The starting design was a 126-residue nanobody directed at a stress-response A/B barrel domain-containing protein from Lewinella sp. 4G2.

Target sequence: MIHTVYFWLKEELTEAERSNFVAGASALATAPTVLHFYGGGPAPTEERDVTDHSFDYSIHLHFASVPDQKLYQDDPVHLKFVEEQAHKFATVKVFDSLA

Starting nanobody: QVQLQESGGGLVQAGGSLRLSCAASGNTLRGKATGWYRQAPGKERELVASILTETNTNYADSVKGRFTISRDNAKNTVYLQMNSLKPEDTAVYYCAANENGQMEGGRLLEEDVDYWGQGTQVTVSS

Co-folded model of the target and the binder:
């Protein structure tokens, strides 16, 4: 199961605040049920009608099961990320898919 | 999974105050996006306020400065403090939540709501 999150951050954030967000998001990889973690900003691919490069950062987390994603959702690592970083969020979109 | 139960609605005179409560059971509201919707007779349901954390809240323009959303994690409860009430605030108020903290422009959008409360009536008389 792949848990994918796209972040649009507030425009007024400094580069230091944006770098701190990336470091905070990277720490999510340490949550107990996370099998694999990938994070990154929009890749410089061709602009097409179906592409959306407007997000600031994305994270992609692999879990063994839906219940394991649920445990992650309530884990102190995840709650710490939300508590420390959520004031920076403008838009957050979540896509959960079977894999 | 999560059940949401509103309380605190009732009849109040214009200029008065009410505090709505939304108690959650089955799981914590921490890390979830929560909010209050309202629906007046003959009108579409509208978002009133959203909260992800104490430092990420959003309000409809019609209630800014009068309403305050908050959350008490120890009680697993979200509140809507409604001050300076007007007759146009008369509606059924619904508690809503998204499991994953999903939001758009600080707002918990209706299509993203995973859990709804049953609603509580607020009536503001002139």
């Amino acid at each position: 199961m792949i848990h994918t999150v796209y972040f649009w951050l507030k425009e007024e954030l400094t580069e230091a605040e944006r770098s701190n967000f990336v470091a905070g998001a990277s720490a999510l990889a340490t949550a107990p049920t996370v099998l694999h973690f990938y994070g990154g900003g929009p890749a410089p691919t061709e602009e097409r009608d179906v592409t959306d490069h407007s997000f600031d950062y994305s994270i992609h987390l692999h879990f063994a099961s839906v219940p394991d994603q649920k445990l992650y959702q309530d884990d102190p690592v995840h709650l710490k990320f939300v508590e420390e970083q959520a004031h920076k969020f403008a838009t957050v979109k979540v896509f959960d898919s079977l894999a | 999974q999560v059940q949401l139960q509103e309380s605190g609605g009732g009849l109040v005179q214009a200029g008065g105050s009410l505090r709505l409560s939304c108690a959650a059971s089955g799981n914590t509201l921490r890390g979830k996006a929560t909010g209050w919707y309202r629906q007046a007779p003959g009108k579409e349901r509208e978002l009133v306020a959203s909260i992800l954390t104490e430092t990420n809240t959003n309000y409809a323009d019609s209630v800014k400065g009068r309403f305050t959303i908050s959350r008490d994690n120890a009680k697993n409860t979200v509140y809507l403090q409604m001050n300076s009430l007007k007759p146009e605030d008369t509606a059924v108020y619904y508690c809503a939540a998204n499991e994953n903290g999903q939001m758009e422009g600080g707002r918990l959008l209706e299509e993203d709501v995973d859990y709804w409360g049953q609603g509580t009536q607020v009536t503001v008389s002139s």

All structures here were computed, and every verdict on binding is a prediction from a modeled interface, not a measurement. Numbering runs sequentially along each chain, not by an antibody scheme.

The binder's CDR3 lay along a target strand, with M103 making a backbone hydrogen bond to the target's V92, and G105 and G106 doing likewise to A90. In CDR2, L52 rested on the target's A86 and F89, while N56 hydrogen-bonded to their backbones. In CDR1, R30 reached a target helix, touching L79 and forming a salt bridge with E83.

## Trial 1: N100F

In silico, N100F should lower affinity for the target. This CDR3 asparagine had rested against the target's V94. With a bulky aromatic ring in its place, the binder could not be positioned reliably, so the contacts offered no explanation. The starting design was kept.

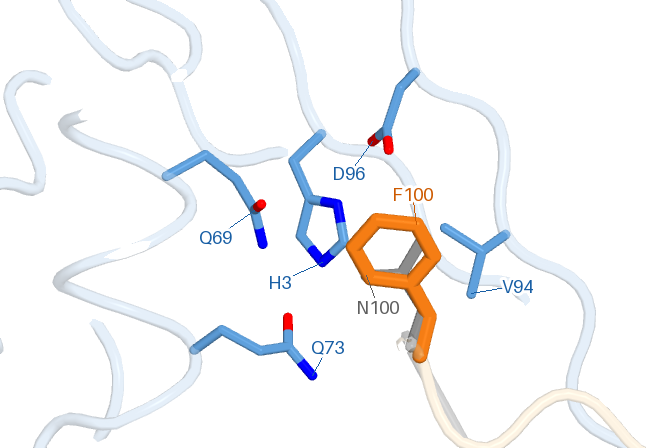
N100F near the target's Q73 and V94, with the old side chain gray, the new one orange and target residues blue. Throughout, dashed lines are the polar contacts of just the one model drawn; a bond that most other predictions lack is treated as absent in the text.

## Trial 2: G101E/G105Y/G106S

With G101E/G105Y/G106S, the modeled complex seemed far more loosely bound and had no dependable arrangement. In CDR3, G101 had only grazed the target's V92, but G105 and G106 had bonded to the backbone of A90. Glycine allows close approaches and unusual backbone angles, which these swaps may have prevented.

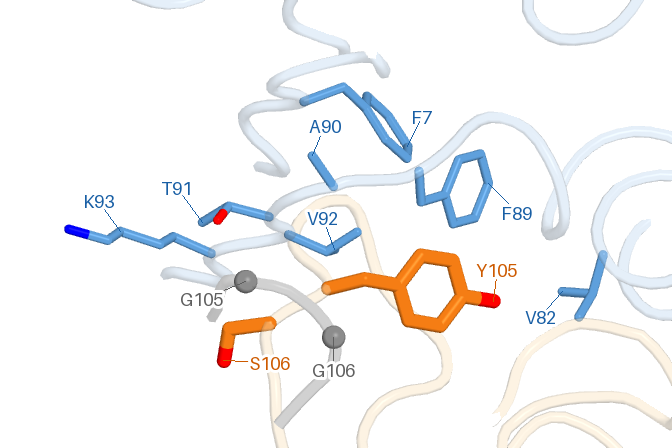
G105Y/G106S laid onto the earlier design's pose, near the target's A90 and T91.

## Trial 3: L52I

For L52I, the predicted call was better, making this the best design so far. Isoleucine touched the target's A86 and F89 just as leucine had. Its branch nearer the backbone may have suited this nonpolar patch, though the contacts themselves did not explain the gain.

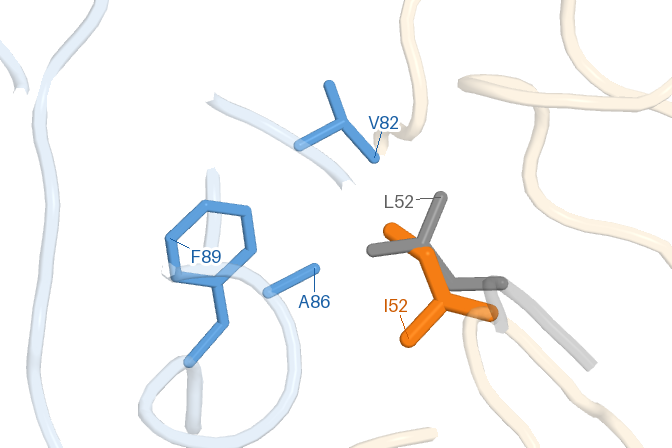
L52I beside the target's V82, A86 and F89.

## Trial 4: N100Q/Q102H

With N100Q/Q102H, the binder was predicted to rank below the best design so far. N100 had by now acquired a hydrogen bond to the target's Q73, which the longer glutamine lacked. H102 still touched the target's K93 but lost glutamine's bond to the V94 backbone. Either loss could have mattered.

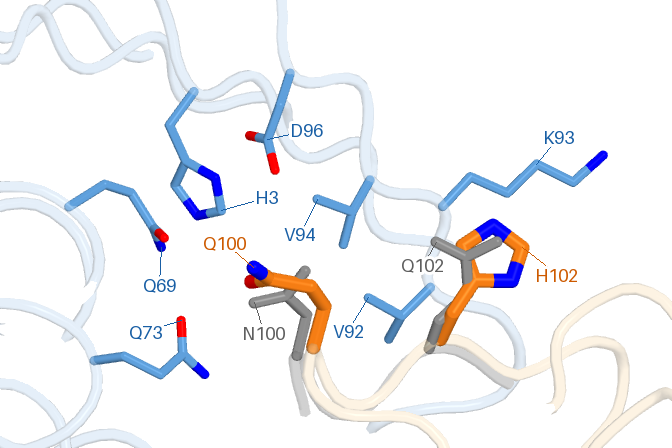
N100Q/Q102H among the target's Q73, K93 and V94.

## Trial 5: N56S

Here N56S sharply lowered predicted binding. The CDR2 asparagine had leaned on the target's H87 and bonded to the backbones of A86 and F89. With serine, no trustworthy placement emerged. Its short hydroxyl side chain probably could not replace the amide where this target helix ends.

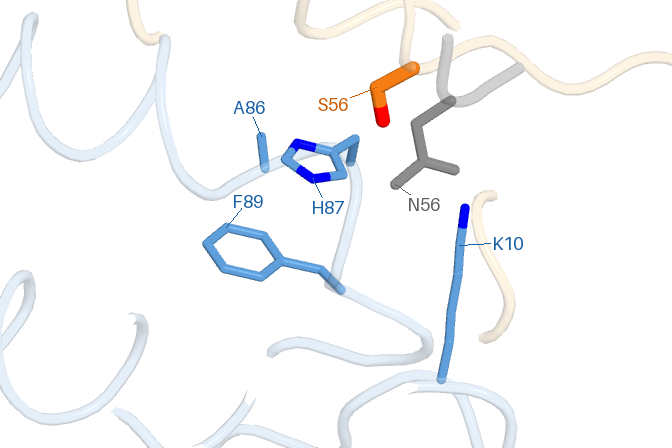
N56S near the target's A86, H87 and F89.

## Trial 6: T53V/T55S

For T53V/T55S, predicted affinity showed a large improvement, and both CDR2 swaps joined the best design so far. T53 had touched the target's A86, whereas valine also reached H87. Position 55 stayed at the fringe, near the target's K10 and H87, and the binder's I52 shifted from F89 to V82.

Valine replaces threonine's hydroxyl with a methyl group, plausibly a better match for this helix surface. Neither swap was tested alone, however.

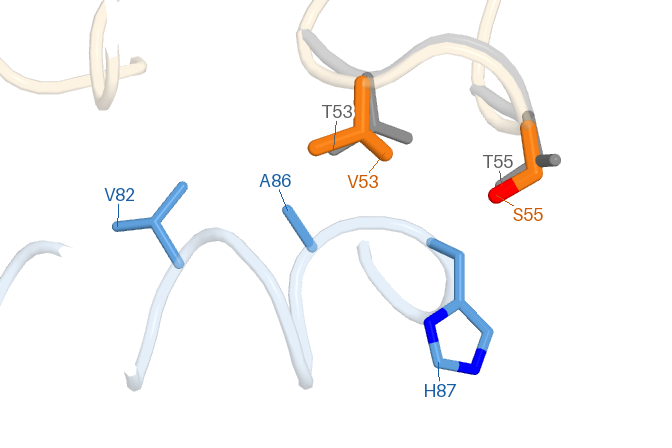
T53V/T55S near the target's V82, A86 and H87.

## Trial 7: V53F/M103T

In silico, V53F/M103T should greatly lower affinity, and the binder's position became uncertain. Phenylalanine may have been too large for valine's place against the target's A86 and H87. In CDR3, M103 had stretched across the target's F89 through V92, a span the short threonine could hardly cover.

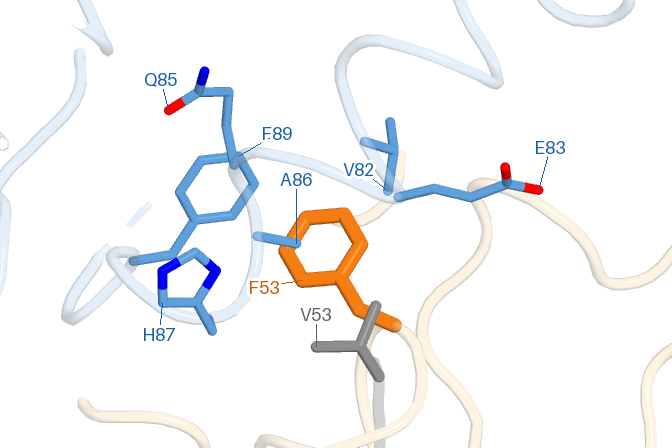
V53F laid onto the earlier design's pose, near the target's A86 and H87.

## Trial 8: I52M/V53M/Q102Y

With I52M/V53M/Q102Y, the predicted complex seemed much looser, with no settled geometry. Long, flexible methionines replaced compact residues on the target's V82, A86 and H87, while tyrosine removed the amide bonded to the V94 backbone. The damage could not be assigned to any one swap.

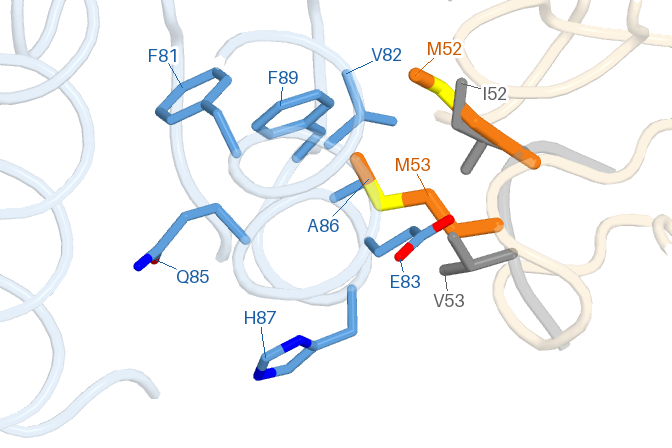
I52M/V53M laid onto the earlier design's pose, near the target's V82, A86 and H87.

## Trial 9: L29I/V53S/Q102F

For L29I/V53S/Q102F, the predicted call was far worse, again without a reliable placement. L29 in CDR1 had made no lasting target contact. Serine offered less nonpolar surface than valine to the target's A86 and H87, and phenylalanine's ring could not form glutamine's bond to V94. Both were plausible costs.

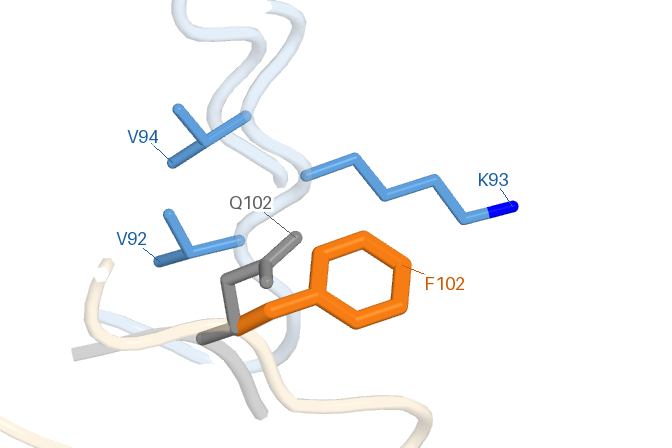
Q102F beside the target's V92, K93 and V94.

## Trial 10: N100F

With N100F, now on the updated design, the binder was expected to rank below the best design so far. This time the ring could be placed, against the target's H3, Q73 and V94. The hydrogen bond to Q73 vanished, as did the binder's I52 contact with V82. Broader contact apparently did not compensate for asparagine's small, polar fit.

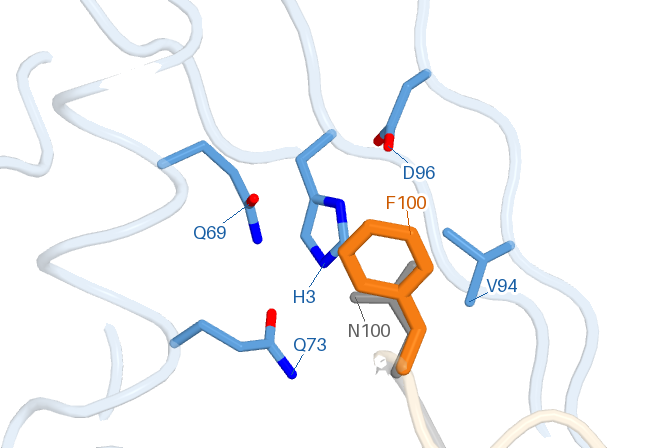
N100F among the target's H3, Q73 and V94.

## Trial 11: Q102E

Here Q102E kept predicted binding about steady, and the swap was not carried forward. Glutamate, like glutamine, touched the target's V94 and bonded to its backbone. The two have similar reach and both can accept a hydrogen bond, which probably mattered more than charge.

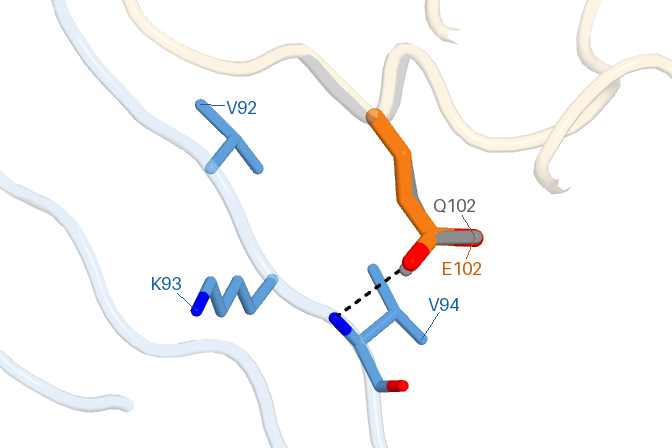
Q102E next to the target's K93 and V94.

## Trial 12: N100A/E104Q

For N100A/E104Q, predicted affinity declined from the best design so far. Alanine still touched the target's V94 but could not bond to Q73. In CDR3, E104 had formed a salt bridge with the target's K93, which neutral glutamine only brushed. The two effects could not be separated.

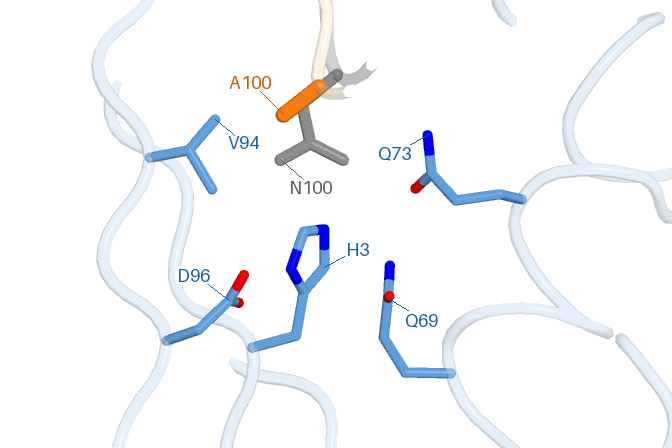
N100A near the target's Q73 and V94.

## Trial 13: N100Y/G101A/E104Q

In silico, N100Y/G101A/E104Q should lower affinity substantially. Tyrosine touched the target's H3, Q73 and V94, exchanging the hydrogen bond to Q73 for one to D96. A101 made only glancing contact, and Q104 again gave up the salt bridge. The binder's M103 also lost contact with the target's A90 and T91, suggesting that the loop had been disturbed.

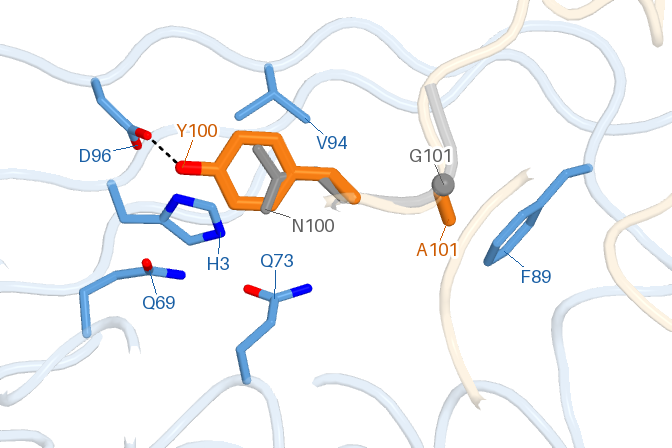
N100Y/G101A near the target's H3, Q73, V94 and D96.

## Trial 14: N56A/N100D

With N56A/N100D, the modeled complex seemed far weaker, and its arrangement was unresolved. Alanine removed the amide bonded to the target's A86 and F89 backbones. Aspartate kept asparagine's shape at 100 but brought negative charge near the target's D96. Given the N56S result, the loss at 56 might have been enough.

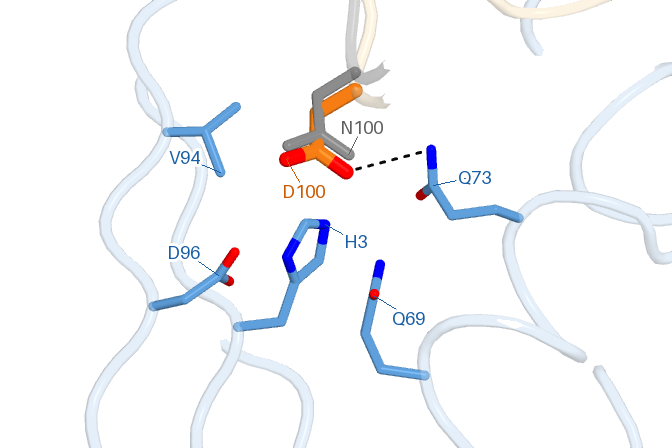
N100D near the target's Q73, V94 and D96.

## Trial 15: N27F

For N27F, the predicted call was far worse. This CDR1 asparagine had hydrogen-bonded to the target's D74, whereas phenylalanine found no stable partner. Other contacts rearranged, including a new salt bridge from the binder's K32 to D74, without rescuing the design. The acidic site seemed to favor a polar residue at 27.

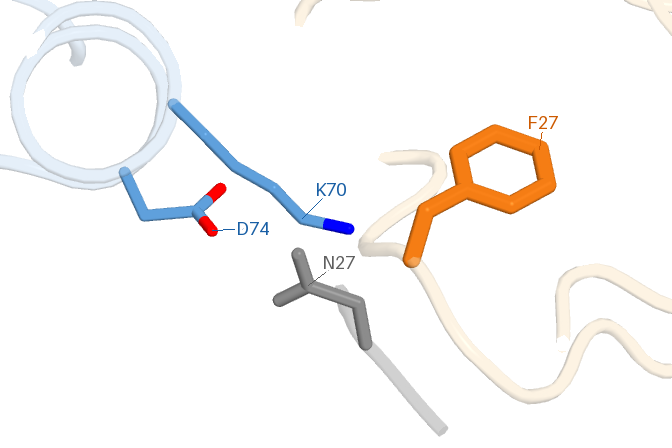
N27F near the target's K70 and D74.

## Trial 16: A33L/Q102E/E104D

With A33L/Q102E/E104D, the binder was predicted to rank above the best design so far, and all three swaps were kept. Position 33 in CDR1 made no lasting target contact before or after. E102 retained the bond to the target's V94 backbone and added contact with K93, while the shorter D104 lost the salt bridge to K93.

That bridge was evidently dispensable here. Since Q102E alone had been neutral, the gain probably involved another swap or the combination, but the contacts did not settle which.

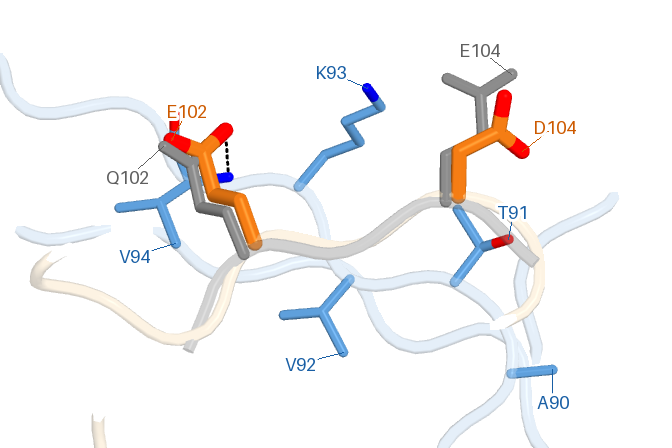
Q102E/E104D along the target's strand from A90 to V94.

## Trial 17: R30Y/N56S/N100T

Here R30Y/N56S/N100T lowered predicted binding by a wide margin. Arginine had touched the target's L79; tyrosine did too, adding hydrogen bonds to its backbone and to E83. However, S56 lost asparagine's bonds to the target's K10, A86 and F89, and T100 lost the bond to Q73. Those losses probably outweighed any benefit from tyrosine.

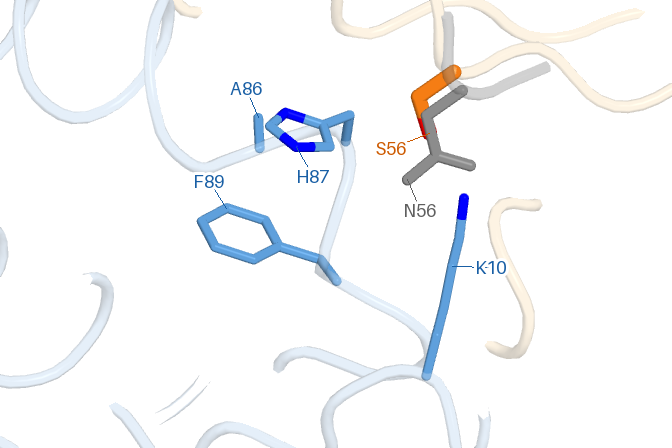
N56S near the target's K10, A86, H87 and F89.

## Trial 18: G106L

For G106L, predicted affinity fell steeply, and the binder could not be placed with confidence. Glycine had made a backbone hydrogen bond with the target's A90. This lone swap supported the inference that the close approach needs glycine's small size or flexibility.

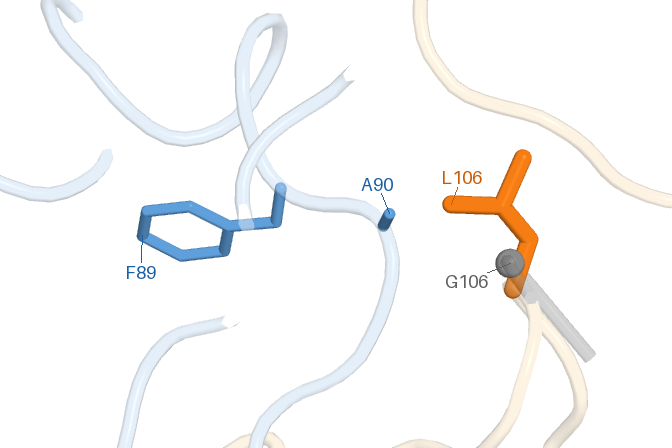
G106L beside the target's F89 and A90.

## What the target wants

The best design overall came from trial 16 and carried A33L/L52I/T53V/T55S/Q102E/E104D. Its modeled interface was confident, and its predicted binding was far better than the start's.

Final nanobody: QVQLQESGGGLVQAGGSLRLSCAASGNTLRGKLTGWYRQAPGKERELVASIIVESNTNYADSVKGRFTISRDNAKNTVYLQMNSLKPEDTAVYYCAANENGEMDGGRLLEEDVDYWGQGTQVTVSS

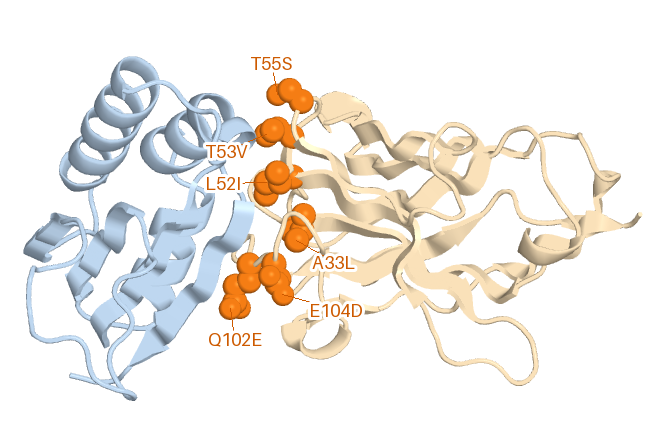
The final complex, with the target pale blue, the binder pale orange and side chains that differ from the start as orange spheres.

Along the target's A90 to V94 strand, the predictions favored a close-lying CDR3. M103 supplied a long nonpolar side chain and a backbone bond, and glycines at 105 and 106 met A90, although only 106 was tested alone. Glutamine or glutamate at 102 served the V94 backbone.

Against the helix bearing the target's V82, A86 and H87, they favored compact, branched, nonpolar side chains, namely the binder's I52 and V53.

They also favored three binder asparagines: N27 for the target's D74, N56 for K10 and the A86 and F89 backbones, and N100 for Q73. Every variant that replaced one of these was predicted to bind less well.

The predictions argued against shortening the side chain at 56, putting bulk at 106, and trading these polar residues for aromatic rings, even when a ring touched more of the target.